Designing a minibinder against a DinB-like protein

The target is a DinB-like domain-containing protein from Actinomycetota, and the sequence used here may be a single domain of it. Its binding site combines a stretch of helix with neighboring loops and contains both nonpolar and charged side chains.

Target sequence: MNTDEYLYFLDRAFGGMLAALTELGDQRANEAPPLTGANSPWAITYHCTQVAEYWIGHLIGGRSSDRDRAAEFTARGSIDELTRTVEEVKDQLRRDLSDFDPSAPLRNTPPADYEGPSRALTPIGVLLHVLEELAQHHGQVELTRDVLVRPTVGAAR

Starting binder, 65 residues: MTEEEREIVIVVIKRLIRVMNIDIDLDDVDKMSDEALKELFRALAEMYGNPNNQLLKLVRKMIDR

Folding the sequences together gives this model.
Amino acid sequence: MNTDEYLYFLDRAFGGMLAALTELGDQRANEAPPLTGANSPWAITYHCTQVAEYWIGHLIGGRSSDRDRAAEFTARGSIDELTRTVEEVKDQLRRDLSDFDPSAPLRNTPPADYEGPSRALTPIGVLLHVLEELAQHHGQVELTRDVLVRPTVGAAR
Amino acid sequence: MTEEEREIVIVVIKRLIRVMNIDIDLDDVDKMSDEALKELFRALAEMYGNPNNQLLKLVRKMIDR
């Protein structure tokens, strides 16, 4: 697998999410749509940064992780703060993958109850899972934006 | 459906129509009954085929109450 090409596609997913947040602005980017259980576009995008740090940084790169998945969905902040976080994550992932060996064992193992694929994953499988997650969440963020900016009965009068 | 729920369903339907390039007049969606909107959403979500999209799951749960 070409890691430069892989990171290009991760960046496309992050870029799409950040573009949707920018269209919303800081206030709406931090609002959950009125659907029970829904998360704000900001929190979903932040969650994606933590997915990438955990699955690539921790499982492949061997960096320590103090990830708190539940806290990700209550996180909030400015779009500028999140943009900086995305840039920092991208830079770190590039370093994590600079010596990528698809035949090497993972450097850490997720807990049995961790959300992710139910099968044992190779390093390439981890990369595919992260791309799958980010692409799915990119689409989710765009739909969430559409719900947040929807015309309302009061607005239509 | 409540007025707010109807508004959400309509906006999601219109997005799915555009993304999948379906030949349905978007103005006609605004005129559909609540039951017709629910049926159209279910059909479009099935055609879209992304069962892991959490927003679509939440909309499905909302209309199935």
């Amino acid at each position: 697998m070409n890691t430069d090409e892989y990171l290009y596609f991760l960046d496309r997913a992050f870029g799409g999410m950040l573009a949707a947040l920018t269209e919303l602005g800081d206030q709406r980017a931090n609002e959950a749509p009125p659907l029970t259980g829904a998360n704000s576009p900001w929190a979903i995008t932040y969650h994606c940064t933590q997915v990438a740090e955990y699955w690539i940084g921790h499982l492949i790169g061997g960096r320590s992780s103090d990830r708190d998945r539940a806290a990700e969905f209550t996180a909030r902040g400015s779009i500028d703060e999140l943009t900086r976080t995305v840039e920092e994550v991208k830079d770190q992932l590039r370093r994590d993958l600079s010596d990528f060996d698809p035949s090497a064992p993972l450097r850490n193992t997720p807990p049995a109850d961790y959300e992710g694929p139910s099968r044992a994953l190779t390093p390439i499988g981890v990369l595919l899972h992260v791309l799958e997650e980010l692409a799915q969440h990119h689409g989710q963020v765009e739909l969430t934006r559409d719900v947040l900016v929807r015309p309302t009965v009061g607005a239509a009068r | 459906m409540t007025e707010e729920e109807r508004e959400i369903v309509i906006v999601v339907i219109k997005r799915l129509i555009r993304v999948m390039n379906i030949d349905i007049d978007l103005d006609d969606v605004d005129k559909m009954s609540d039951e017709a909107l629910k049926e159209l959403f279910r059909a479009l979500a099935e055609m879209y085929g992304n069962p892991n999209n959490q927003l679509l799951k939440l909309v499905r749960k909302m209309i199935d109450r």

The site centers on the target's helical segment Q136 to V147, flanked by loop residues P33 to N39 and R150 to T152. The binder meets it mainly with its first and fourth helices. All structures and effects on binding here come from computation, not experiment. Each candidate makes one change to the reference, the best design so far, and replaces it only by ranking better.

Binder L55, in the fourth helix, rests against target L35, L143 and T144. What does L55R do?

It ranks far worse than the starting design, which stays the reference. The complex can no longer be modelled reliably, so the arginine's contacts are unknown. The likely cost is burying a charge among leucines.

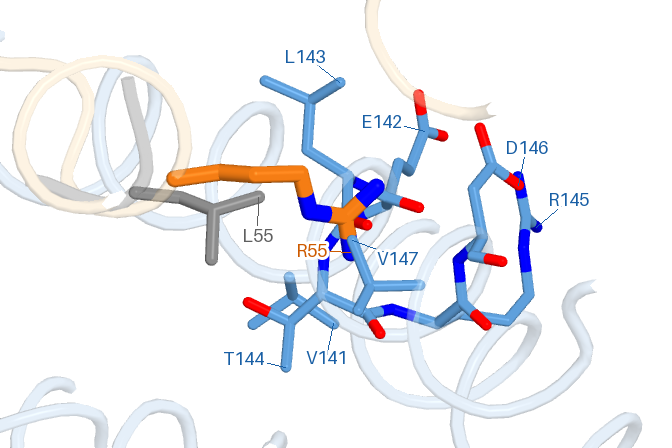
L55R is overlaid on the reference pose near target L143, T144 and V147, with the old side chain gray, the new one orange and target residues blue. The close-ups each come from a single predicted structure, whose polar contacts are dashed; the text follows the consensus of the predictions, so the two can differ.

In the binder's first helix, I8 nestles among target P34, L35, V147 and R150. How does I8F fare?

The change is computed to be strongly unfavorable and leaves the binder's placement uncertain. Phenylalanine is also nonpolar, but its rigid ring is probably too bulky for this space.

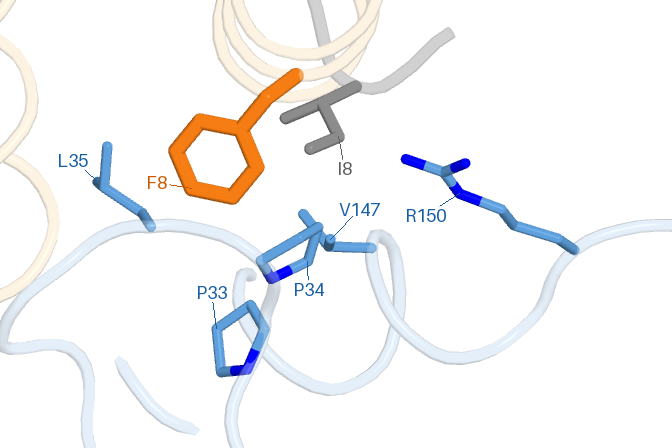
I8F is shown with target P34, L35, V147 and R150.

R65, the binder's last residue, has no lasting contact with the target. What follows from R65S?

Predicted binding is essentially unchanged, and the reference keeps arginine. Serine finds no steady partner either, which presumably explains the indifference.

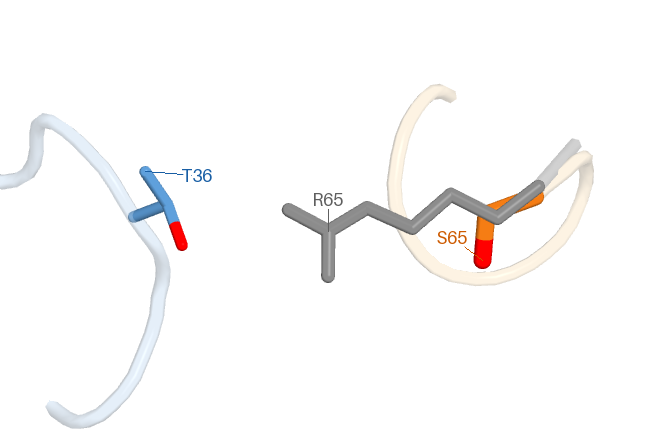
R65S is shown with target T36.

Binder E7, in the first helix, forms a salt bridge with target R150, touches T152 and V153, and hydrogen-bonds to the V153 backbone. What is the effect of E7W?

This candidate ranks worse, and no dependable bound arrangement emerges. Tryptophan cannot form the salt bridge, and its bulk may also be awkward beside the target's loop.

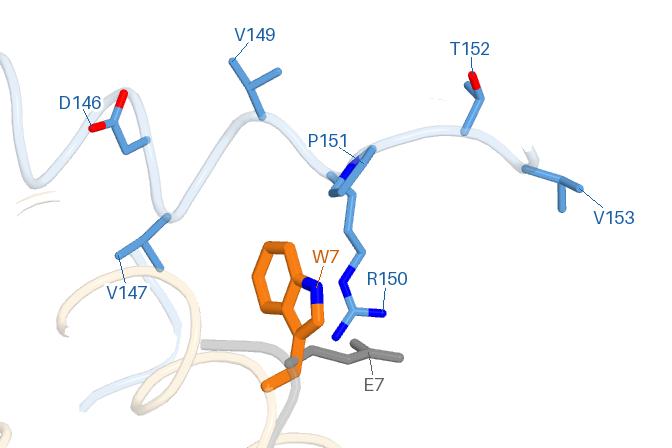
E7W appears beside target R150, P151, T152 and V153.

N50, in a binder loop, only grazes target Q136. How does N50D compare?

It is predicted to stabilize the complex and becomes the reference. Aspartate settles against Q136 and hydrogen-bonds to it. Nearly the same size as asparagine, it probably gains because a charged carboxylate is a stronger acceptor for the glutamine amide.

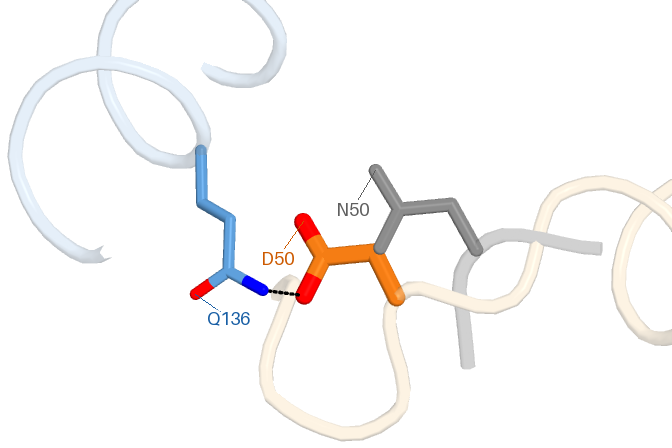
N50D is shown with target Q136.

Binder E4, early in the first helix, lies against target P34 and forms a salt bridge with R150. What happens with E4Y?

The change is computed to be unfavorable. Tyrosine touches both residues and hydrogen-bonds to R150, but that is probably a poor substitute for a charge pair. In the fourth helix, binder L55, L58 and V59 also lose contact with target T144, G37 and L35, respectively.

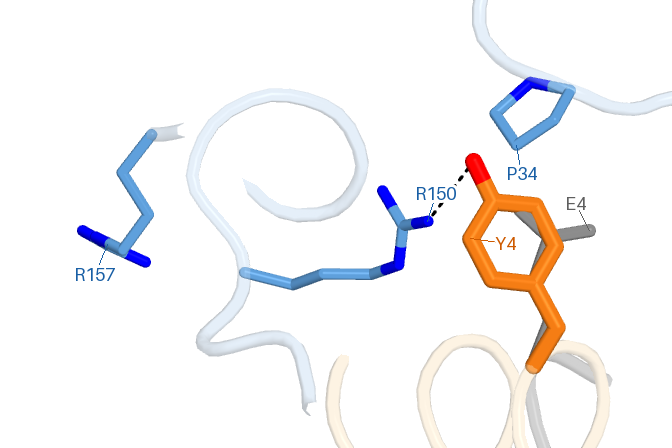
E4Y is drawn with target P34 and R150.

Binder L55 still sits against target L35, L143 and T144. How does L55K rank?

It ranks far worse, with no trustworthy model of the complex. Lysine is slimmer than arginine yet shares its fate, suggesting that this nonpolar patch does not tolerate a long, positively charged side chain.

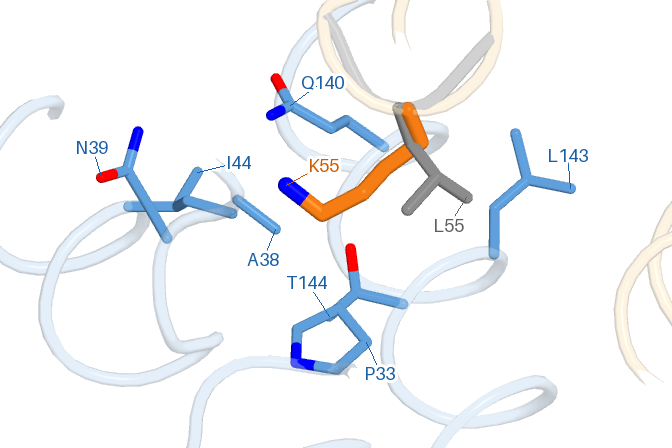
L55K is overlaid on the reference pose among target P33, I44, L143 and T144.

Next door, binder Q54 hydrogen-bonds to target N39. What does Q54Y bring?

It is predicted to destabilize the complex. Tyrosine leans on target G37 and hydrogen-bonds to its backbone, giving up the bond to N39. Glutamine's flexible amide seems better matched to this polar spot.

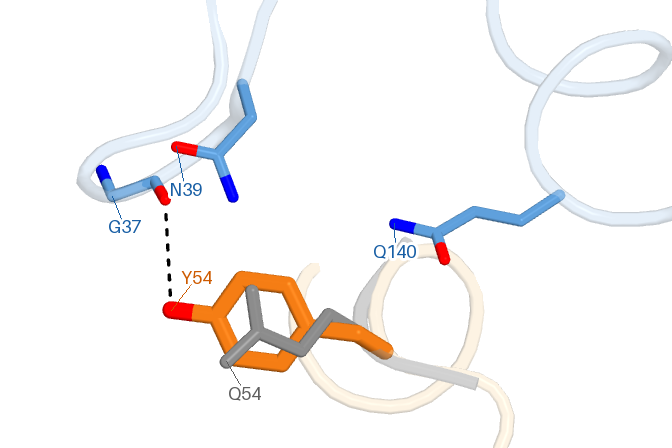
Q54Y is shown with target G37, N39 and Q140.

Binder L58, in the fourth helix, contacts L35, G37 and A38 in the target's loop. What is the result of L58A?

The candidate ranks better, so the reference now carries N50D and L58A. Alanine still touches L35, while binder L55 trades target L35 for V147. Binder E4 loses contact with target P34, and binder E7 loses its salt bridge to R150. These contacts alone do not explain the gain; perhaps a smaller side chain lets the helix sit more comfortably against the loop.

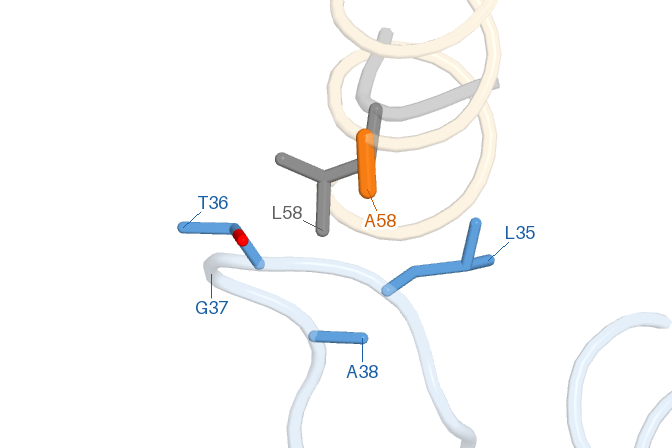
L58A appears beside target L35, T36, G37 and A38.

Binder V12, in the first helix, only brushes target L143 and V147. What does V12K do?

It is computed to be highly unfavorable, and the binder cannot be placed with confidence. Lysine probably pushes its charge into the nonpolar patch that valine merely borders. A light contact does not necessarily mark a freely changeable position.

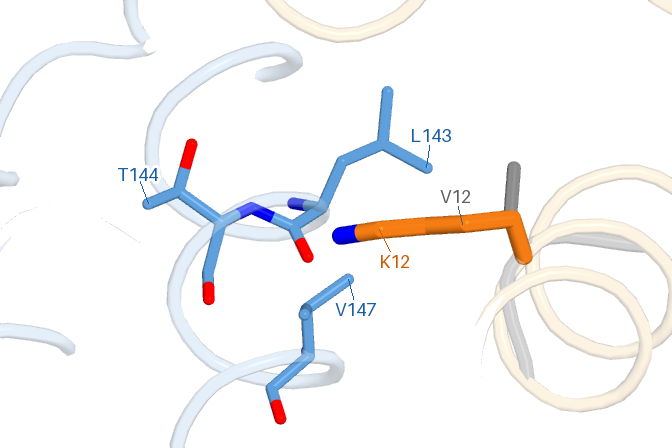
V12K is overlaid on the reference pose near target L143, T144 and V147.

In the current reference, binder E7 makes only glancing contact with target P151. How does E7R fare?

It ranks far worse, even though arginine hydrogen-bonds to the backbone of target V147 and R150 and touches R150, P151 and T152. Binder V11 and L55 also gain contacts, but binder E4 loses its salt bridge to R150, I8 loses R150, and E3 loses V153. A positive charge beside R150 plausibly disturbs the surrounding interactions. Together with E7W, this suggests a preference for an acidic side chain over a larger, nonacidic one.

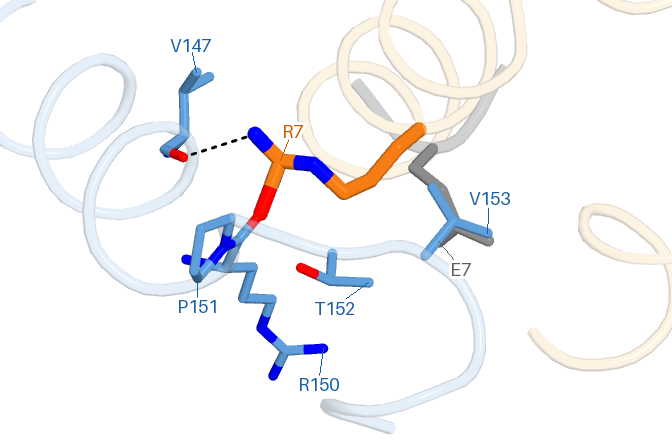
E7R is drawn with target V147, R150, P151 and T152.

Binder I8 remains surrounded by target P34, L35, V147 and R150. What comes of I8M?

The change is predicted to destabilize the complex, although methionine reaches the same residues. Elsewhere, binder V11 gains target V147 and Q54 gains F73, while binder L55 loses T144 and V147 and V59 loses L35. With phenylalanine also disfavored, isoleucine's compact, branched shape appears to matter beyond its nonpolar character.

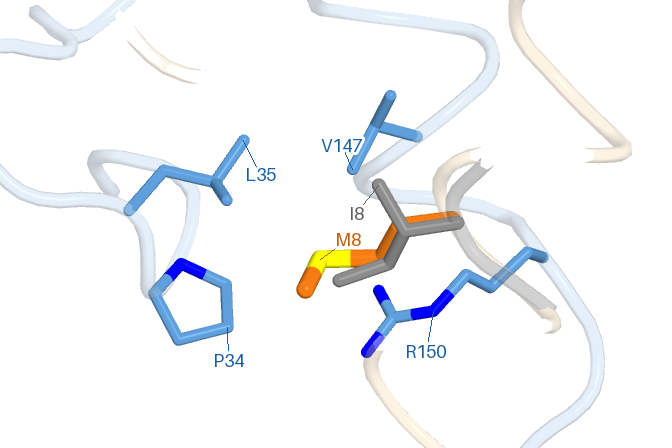
I8M is shown among target P34, L35, V147 and R150.

Binder L56, in the fourth helix, leans on target L143. What is the effect of L56K?

It is computed to be strongly unfavorable. Lysine makes no steady target contact, and among other shifts, neighboring L55 loses target T144 and V147. Removing nonpolar cover from L143 probably loosens this part of the interface.

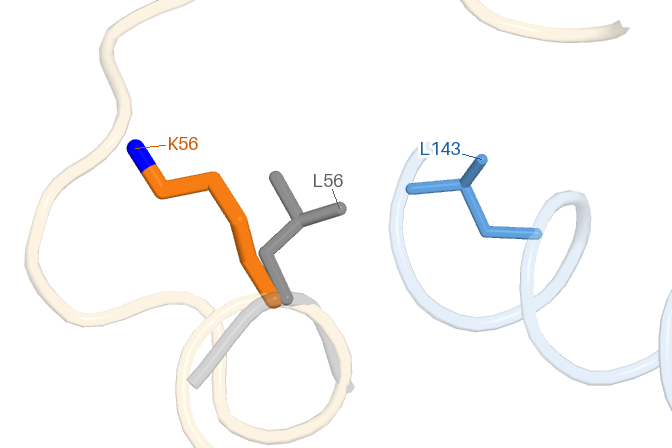
L56K is shown with target L143.

Binder V59, a turn further along, touches target L35. How does V59I compare?

It ranks better and joins N50D and L58A in the reference. Isoleucine keeps the L35 contact, and its extra carbon may fill the space more snugly. Binder Q54 gains target F73 and L55 gains P33, while binder E3, R15 and L55 lose contact with V153, E142 and T144, respectively. A small repositioning of the binder could therefore contribute too.

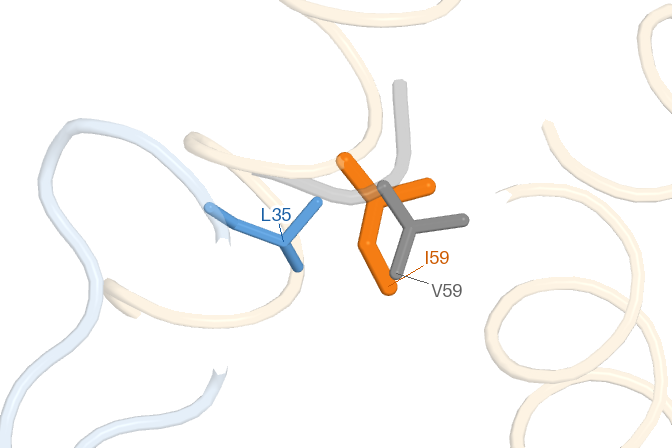
V59I appears beside target L35.

Binder Q54 now hydrogen-bonds to target N39 and Q140 and rests against F73. What happens with Q54K?

This is predicted to destabilize the complex. Lysine loses those interactions and lies near target R69, a like charge, though binder E7 gains contact with V153. Repulsion may add to the cost, but both replacements at this position point to the value of an amide that can donate and accept hydrogen bonds.

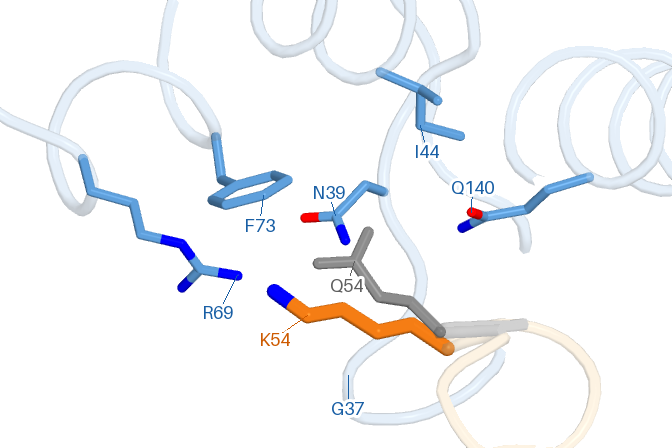
Q54K is drawn with target N39, R69, F73 and Q140.

Binder M20, in the first helix, has no persistent target contact. What does M20L do?

It ranks about the same and is not carried forward. Leucine also stays clear of the target, consistent with a position outside the interface.

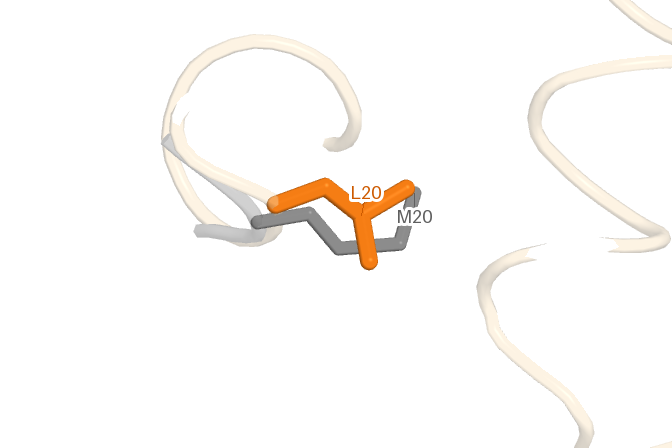
M20L is shown with no target residue close enough to draw.

The best design overall combines N50D, L58A and V59I. It ranks far better than the start, and its interface is predicted with confidence.

Final sequence: MTEEEREIVIVVIKRLIRVMNIDIDLDDVDKMSDEALKELFRALAEMYGDPNNQLLKAIRKMIDR

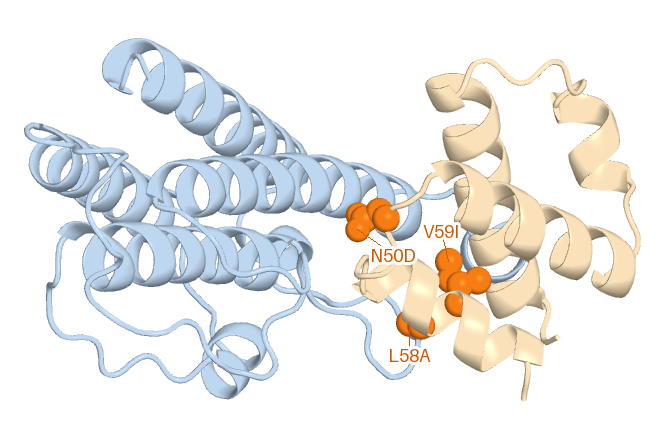
The whole final complex has the target in pale blue and the binder in pale orange, with the N50D, L58A and V59I side chains as orange spheres.

The predictions favor a binder that covers target P34, L35, L143 and V147 with well-fitted nonpolar side chains. On the binder, that means isoleucine at 8 and 59, leucine at 55 and 56, and a small alanine at 58 against the target's loop. Around this core they favor glutamates at 4 and 7, both paired with target R150 in the final model, aspartate at 50 beside Q136, and glutamine at 54 bonding to N39 and Q140. Binder V11, L16, N53 and M62 also touch the target, and R15 forms a salt bridge with target D146, but alternatives there are untested.

The predictions argue most strongly against positive charge in or beside the nonpolar core, at binder positions 12, 55 and 56, or next to target R150 at position 7. They also disfavor lysine at 54, methionine at 8, and aromatic rings at 4, 7, 8 and 54, even where the replacement makes new contacts of its own.